# Reshaping a minibinder against a DUF7704 protein

The target is a DUF7704 domain-containing protein from Dikarya.

Target sequence: MAPLTRLPLAYRLFFLYLEPVSALVGAFFTHFRQQRYLELLNSASAPARLVPLSTSVAMSQLANMYFFFAINEALVLRSTSNLRVWRAVLLVLLIADFGHLYSMKELGPGIYYNVMDWNVGDIGNVPWVYAGATMRCCFLAGVGL

Starting binder: GKAILRFPLSFLSGFEKFLQQEIDEVANSGDDSDESKFTYRMLRLMKRIVRRMKRVIRRLLAQ

Computed backbone of the complex, before any changes:
């Protein structure tokens, strides 16, 4: 059993700091910058002036889930050195990574690999998620543990 | 080891630039509502956090 302070720096930096902060940024934009978020996601379908009420509520619910993700990951993983708990949390998040990536399929298959067309929102939604999924797979496979 | 840290540093630099663009947009909007002031403050806080994270990563790379 590895103590928390002995985990490789890459896991600690990514899961305890970088990823929770990035999720809080996502929560901020989906709640407080909804028009900008929709423009980054797909400019052709973004509303011209106002986000419809139902869309706005759904986006605020998504923001709440990003907030939950950030707090849950940061607090639970900091509170324990039990690798079984770490693996369970990271497996749940890995499953969520696939669901997130699947949800984007209607933007067209190019969203997953056409790096020349990615804007800053796409980078947060696609290669950042690839990085997170990779880090989780490495941890679950025992790399560096 | 250290090579893994260079990816987050490059990403954070791009994100800092994006945050500055968002800050400028809010500052130039002419909207002085409480929500706009809160948004401005939060964007600036995010920028400060990103700059701190970049400094930490740079120190680790220098070792």
């Amino acid at each position: 059993m590895a103590p928390l302070t002995r985990l490789p720096l890459a896991y600690r930096l990514f899961f305890l700091y970088l990823e929770p902060v990035s999720a809080l940024v996502g929560a901020f934009f989906t709640h407080f910058r909804q028009q900008r978020y929709l423009e980054l996601l797909n400019s052709a379908s973004a509303p011209a002036r106002l986000v419809p009420l139902s869309t706005s509520v759904a986006m605020s619910q998504l923001a709440n889930m990003y907030f939950f993700f950030a707090i849950n990951e940061a607090l639970v993983l900091r509170s324990t050195s039990n690798l079984r708990v770490w693996r369970a949390v990271l497996l749940v998040l890995l499953i969520a990574d696939f669901g997130h990536l699947y949800s984007m399929k209607e933007l067209g298959p190019g969203i997953y690999y056409n790096v020349m067309d990615w804007n800053v929102g796409d980078i947060g939604n696609v290669p950042w998620v690839y990085a997170g999924a990779t880090m989780r797979c490495c941890f679950l496979a025992g790399v560096g543990l | 080891g250290k090579a893994i840290l260079r990816f987050p540093l490059s990403f954070l630099s791009g994100f800092e630039k994006f945050l500055q663009q968002e800050i400028d947009e809010v500052a130039n909007s002419g909207d002085d509502s409480d929500e706009s002031k809160f948004t401005y403050r939060m964007l600036r806080l995010m920028k400060r956090i990103v700059r701190r994270m970049k400094r930490v990563i740079r120190r680790l790379l220098a070792q």

All structures and effects of sequence changes here are computed predictions, not measurements.

## Positions along the binder's two helices

Is p.Glu22Met something I'd regret ordering? Probably: predicted binding is worse than for the starting binder, our first reference. The change replaces an acid in helix 1 with a nonpolar chain, but neither binder is placed reliably, so contacts cannot explain the loss.

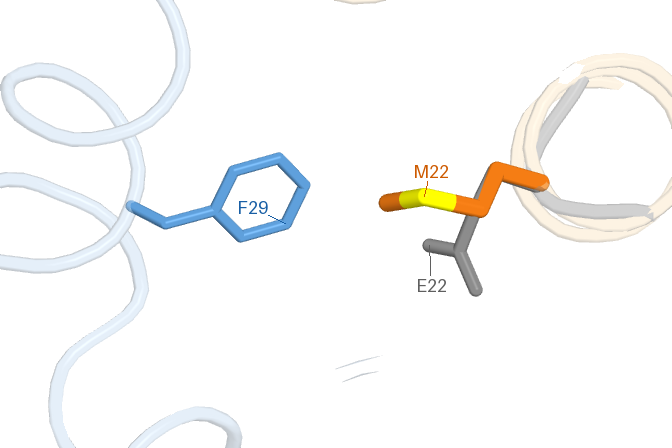
The change p.Glu22Met near target Phe29, with the old binder overlaid on the new pose, the old side chain gray, the new one orange and the target blue. Throughout, dashed lines are the polar contacts of just the one model drawn; the discussion ignores those that don't recur across predictions.

How would p.Met46Arg alter engagement with the target? It weakens predicted engagement. Helix 2 exchanges a hydrophobic side chain for a positive one, and the binder's placement remains uncertain.

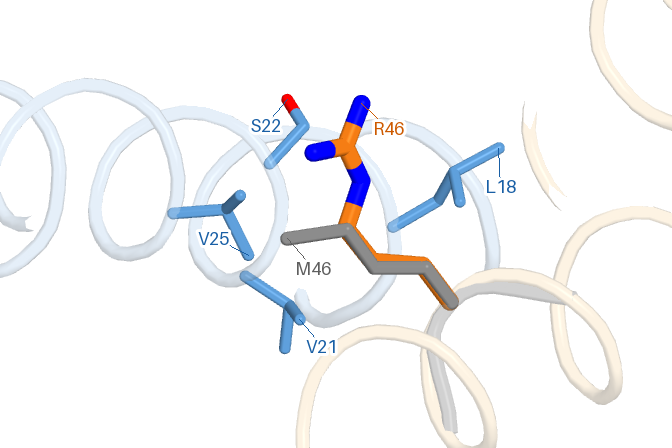
The change p.Met46Arg, overlaid on the new pose beside target Leu18, Val21, Ser22 and Val25.

If p.Glu35Lys, p.Thr39Arg and p.Leu43Phe are introduced, is binding predicted to drop? Yes, it is. Helix 2 gains positive charge and an aromatic ring, but there is no dependable complex to show which matters.

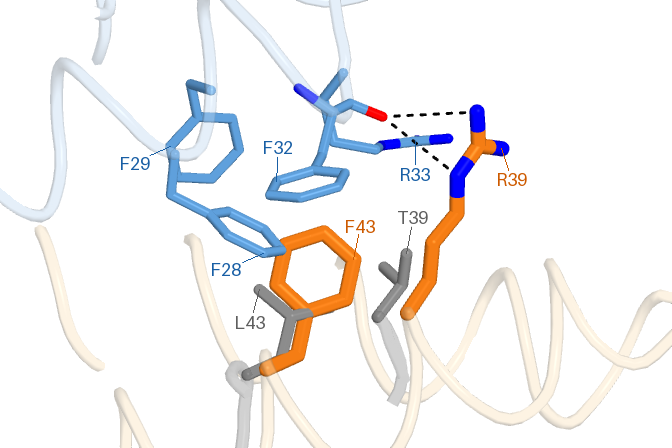
The changes p.Leu43Phe and p.Thr39Arg with target Phe28, Phe29, Phe32 and Arg33.

How would p.Leu5Gln, p.Glu22Asp and p.Phe38His affect the interaction? They are expected to weaken it. Two hydrophobic positions become more polar and an acid shortens, again without trustworthy contacts. The starting binder remains the reference.

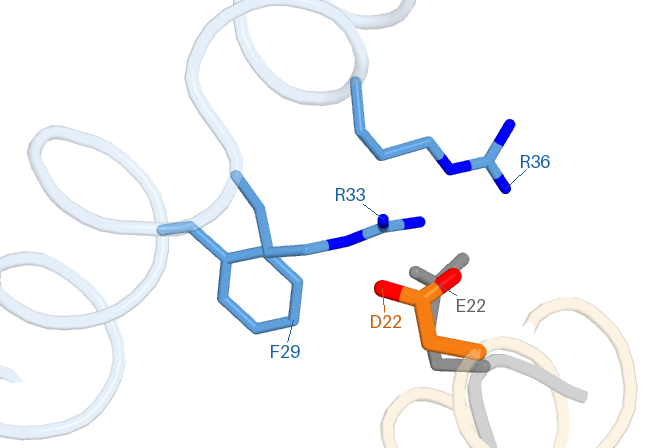
The change p.Glu22Asp with target Phe29, Arg33 and Arg36.

## Around target Phe14, Phe32 and Arg36

Would p.Pro8Phe be considered affinity-maturing? Yes, predicted affinity rises greatly. The binder now settles into a defined position, with its Phe8 against target Leu13, Phe14 and Leu18. The ring plausibly covers this greasy patch, while removing proline may also steady helix 1. This design becomes the reference.

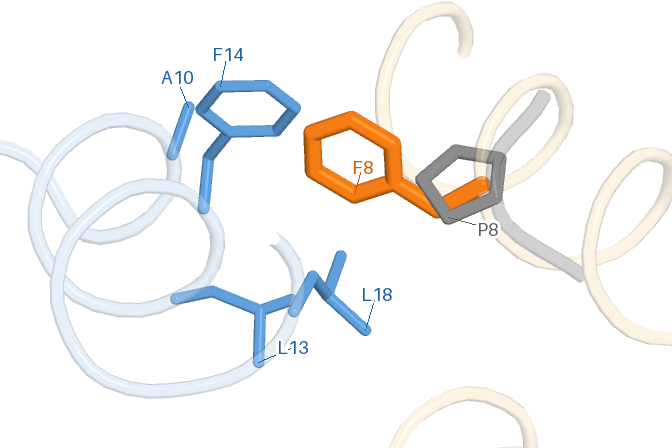
The change p.Pro8Phe with target Ala10, Leu13, Phe14 and Leu18.

Are p.Leu12Trp, p.Glu22Ile and p.Phe38Leu together beneficial, detrimental or neutral? Strongly detrimental, by prediction. In the reference, binder Leu12 meets target Leu18, and binder Phe38 meets target Phe32. Binder Glu22 lies against target Phe29 and forms salt bridges with target Arg33 and Arg36. Isoleucine cannot pair with those charges, but any of the three changes could contribute to this design losing its reliable placement.

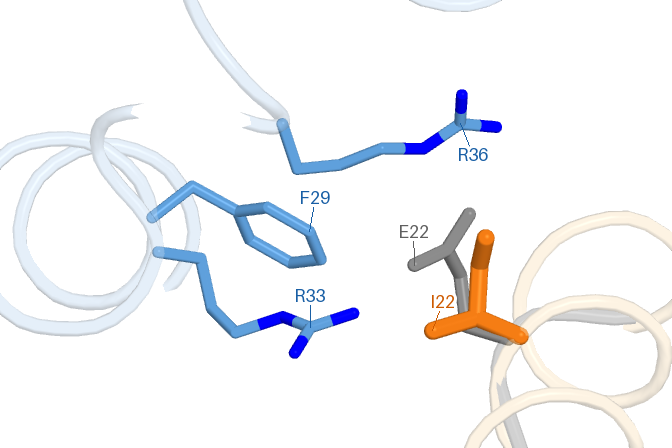
The change p.Glu22Ile, overlaid on the reference pose beside target Phe29, Arg33 and Arg36.

Would I regret ordering p.Ile4Leu, p.Phe8Ala, p.Glu35His and p.Met53Val? Probably: modelled binding gets worse. Binder position 4 loses target Ala10, position 8 loses its patch, and position 53 loses target Tyr17, Leu18 and Val21. Binder Phe7, Phe11 and Leu12 shed contacts too. Binder His35 reaches target Phe32 and binder Glu25 pairs with target Arg33, apparently too little to replace the hydrophobic contact.

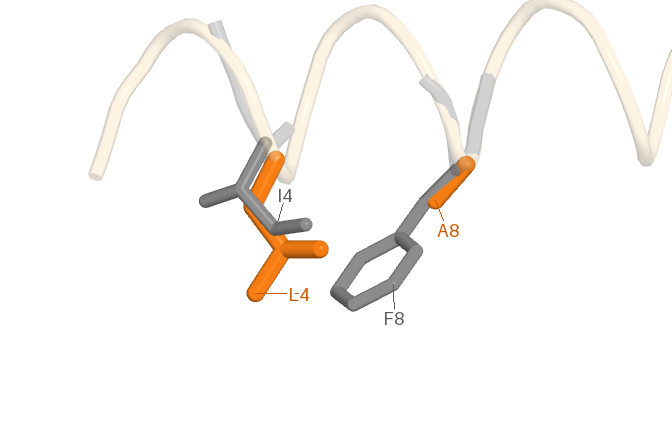
The changes p.Phe8Ala and p.Ile4Leu, overlaid on the new pose, with no target residue near enough to draw.

How would p.Glu35Arg alter engagement? Predicted engagement stays about the same. Binder Glu35 has no lasting partner, whereas arginine donates a hydrogen bond to the backbone of target Phe32. That bond may merely replace one with water. The reference keeps Glu35.

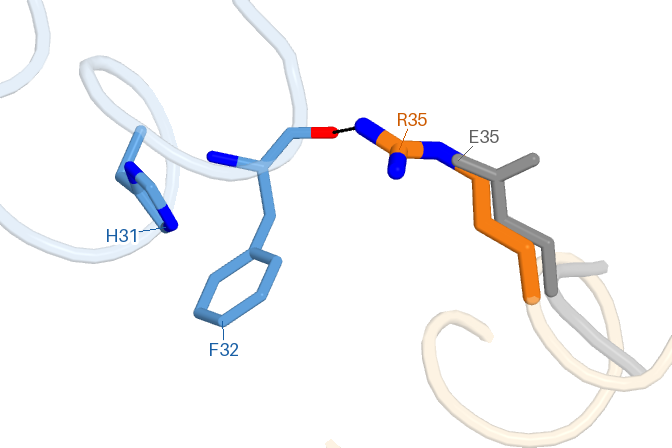
The change p.Glu35Arg with target His31 and Phe32.

With p.Phe8Ala, p.Glu35Tyr, p.Arg44Lys and p.Met53Ile, is binding predicted to drop? Yes, sharply. Binder positions 8 and 53 again lose their hydrophobic partners, and binder Ile4, Phe7 and Leu12 lose contacts as well. Binder Tyr35 meets target Phe32, while position 44 has no steady partner either way. Alanine is probably too small, and branched isoleucine may lack methionine's reach, but their effects cannot be separated.

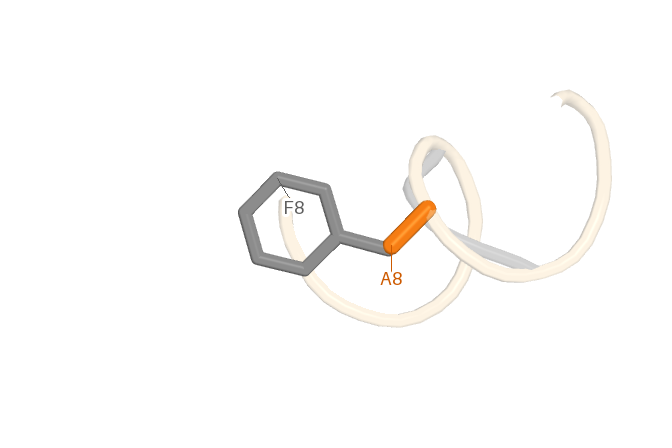
The change p.Phe8Ala, overlaid on the new pose, with no target residue near enough to draw.

What would p.Glu22Lys do to the interaction? It is predicted to weaken it greatly. The binder no longer has a dependable position on the target. Its Glu22 pairs with target Arg33 and Arg36, so lysine probably turns attraction into repulsion.

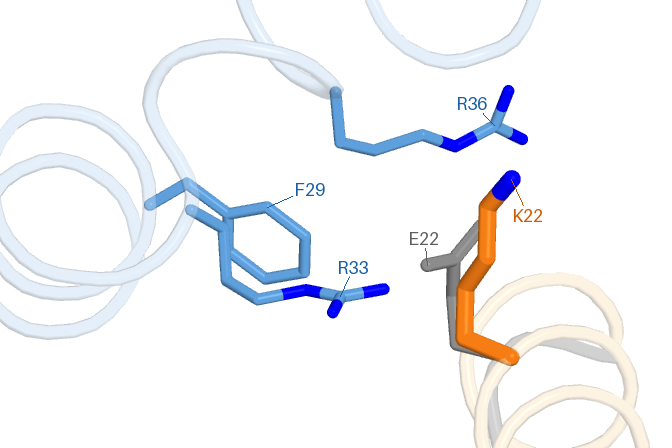
The change p.Glu22Lys, overlaid on the reference pose beside target Phe29, Arg33 and Arg36.

## Helix 1 and the surface near target Trp128

Would p.Leu5Lys, p.Phe8Trp, p.Phe11Met and p.Glu22Ala mature affinity? No, they severely erode predicted affinity, and placement becomes uncertain. In the reference, binder Leu5 grazes target Leu13, and binder Phe11 rests on target Ile123 and Trp128. Alanine removes the salt-bridging acid, and tryptophan may crowd the patch that binder Phe8 occupies, but no single change can be blamed.

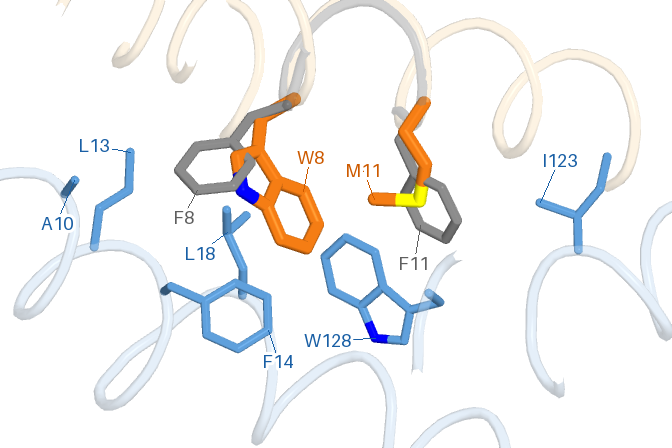
The changes p.Phe8Trp and p.Phe11Met, overlaid on the reference pose beside target Leu13, Phe14, Leu18, Ile123 and Trp128.

Which word fits p.Ile4Val, p.Phe11Met and p.Glu25Ile: beneficial, detrimental or neutral? Beneficial, as modelled. Binder Val4 only brushes target Ala10, binder Met11 keeps target Trp128 but leaves Ile123, and binder Ile25 newly skims target Arg33 and Arg36.

Elsewhere, binder Phe8, Phe15 and Thr39 gain target Ala10, Ser22 and Phe28, respectively, while binder Leu12 and Phe18 lose target Leu18 and Leu40. The gain may reflect this resettling of the interface. All three changes enter the reference, including Met11, which also appears in the preceding design.

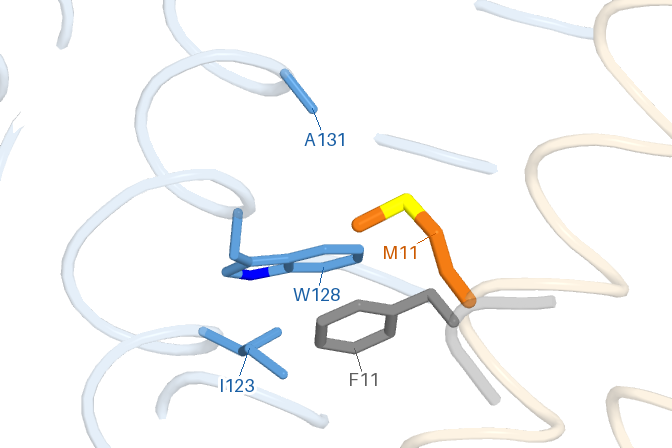
The change p.Phe11Met with target Ile123, Trp128 and Ala131.

Is p.Phe15Leu an order I'd regret? No, it improves predicted binding. Binder position 15 keeps target Val25 and trades target Ser22 for Trp128. Binder Met11 gains target Phe14, and binder Leu12 regains target Leu18, suggesting that the smaller hydrophobic side chain lets its neighbours fit more closely. Leu15 joins the reference.

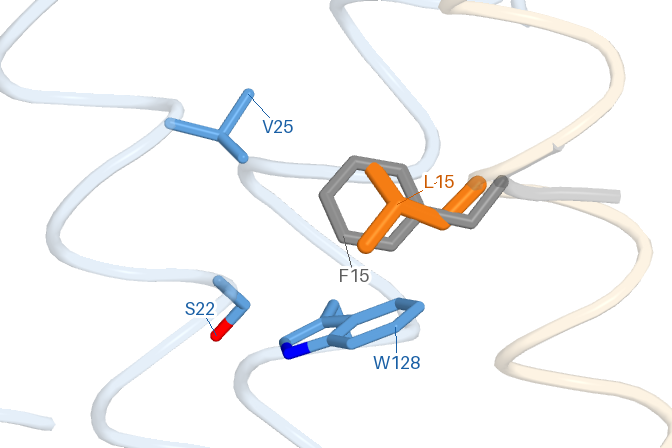
The change p.Phe15Leu with target Ser22, Val25 and Trp128.

## Toward target Leu9, Leu13 and Arg33

How would p.Leu5Phe, p.Glu22Gln and p.Leu60Ala alter engagement? They weaken it in the prediction. Binder Phe5 extends a faint touch on target Leu13 across target Leu9, Ala10 and Leu13, but binder Ala60 hardly reaches Leu9, where the leucine it replaces rests. Binder Gln22 keeps target Phe29 and hydrogen-bonds to target Arg33, losing the salt bridge to target Arg36. Contacts also shift at binder Phe7, Phe8 and Met11. The missing charge plausibly contributes, though this design does not isolate it.

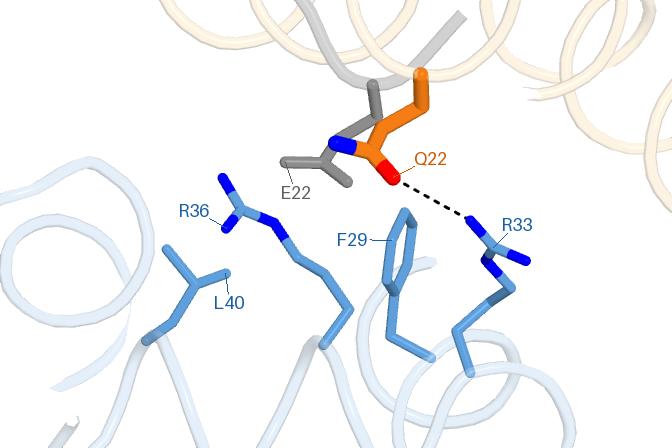
The change p.Glu22Gln with target Phe29, Arg33, Arg36 and Leu40.

Assuming p.Val4His, p.Gly14Phe, p.Glu35Arg and p.Thr39Ile, is binding predicted to drop? No, it is predicted to rise. Binder Phe14 covers target Val120, Ile123 and Trp128, where glycine offers no side chain. Binder His4 meets target Ala10 more fully, binder Arg35 bonds to the backbone of target Phe32, and binder Ile39 retains target Phe28 and Arg33. Binder Leu15 shifts from target Trp128 to Ser22.

The added hydrophobic cover is a plausible cause, especially as Arg35 alone appears neutral earlier, but credit belongs to the group. All four changes are carried forward.

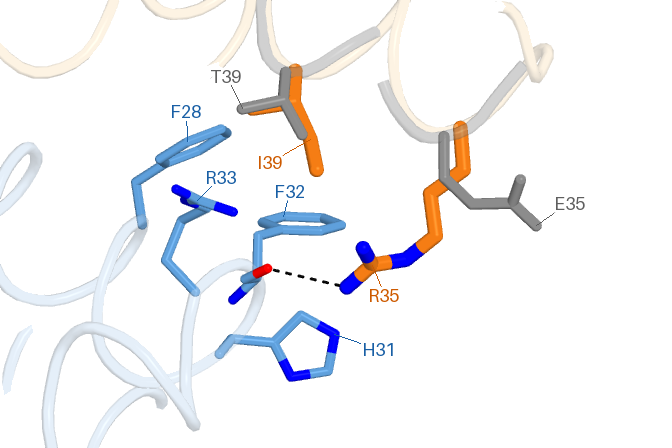
The changes p.Thr39Ile and p.Glu35Arg with target Phe28, His31, Phe32 and Arg33.

How would p.Ile57Gln affect the interaction? It is expected to leave it about unchanged. Either side chain only grazes target Leu13, which may explain why a polar group is tolerated. Binder Leu60 gains contact with target Leu13, but the reference keeps Ile57.

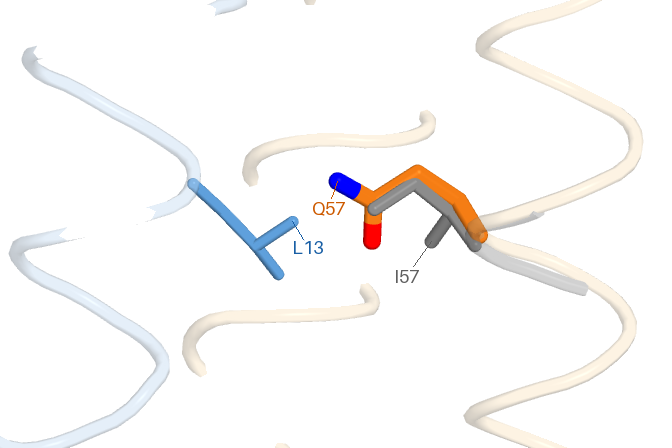
The change p.Ile57Gln with target Leu13.

## The whole interface

The best design combines p.Ile4His, p.Pro8Phe, p.Phe11Met, p.Gly14Phe, p.Phe15Leu, p.Glu25Ile, p.Glu35Arg and p.Thr39Ile. Its interface is confidently modelled, and its predicted binding far exceeds the starting binder's.

Final binder: GKAHLRFFLSMLSFLEKFLQQEIDIVANSGDDSDRSKFIYRMLRLMKRIVRRMKRVIRRLLAQ

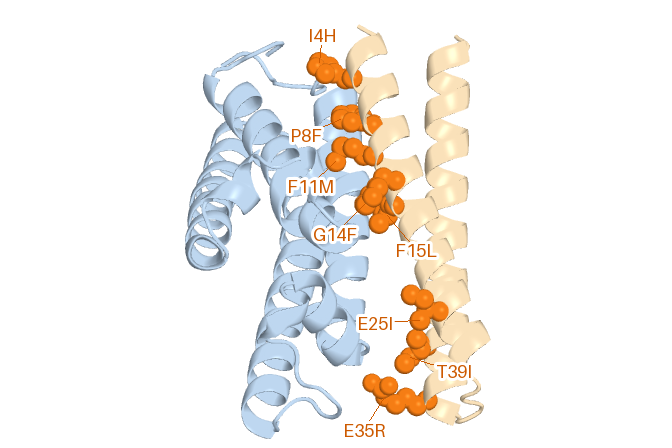
The final complex, with the target pale blue, the binder pale orange and side chains that differ from the start as orange spheres.

The predictions favor a broad hydrophobic face with an acid beside it. On binder helix 1, single changes support phenylalanine at 8 against target Leu13, Phe14 and Leu18, leucine over phenylalanine at 15 against target Val25, and glutamate at 22 beside target Arg36. Methionine at 11 and phenylalanine at 14 meet target Trp128, though their support comes from combined changes.

On binder helix 2, the favored design keeps nonpolar Phe38, Ile39, Met42, Leu43 and Met46 along target Val25, Phe28, Phe29 and Phe32, with binder Met53 reaching target Tyr17, Leu18 and Val21. Binder positions 35 and 57 look more tolerant.

The predictions disfavor proline at binder position 8, arginine at 46 in the starting background, and designs that pair alanine at 8 with a branched residue at 53. They also argue for keeping binder Glu22, since every design that replaces it fares worse.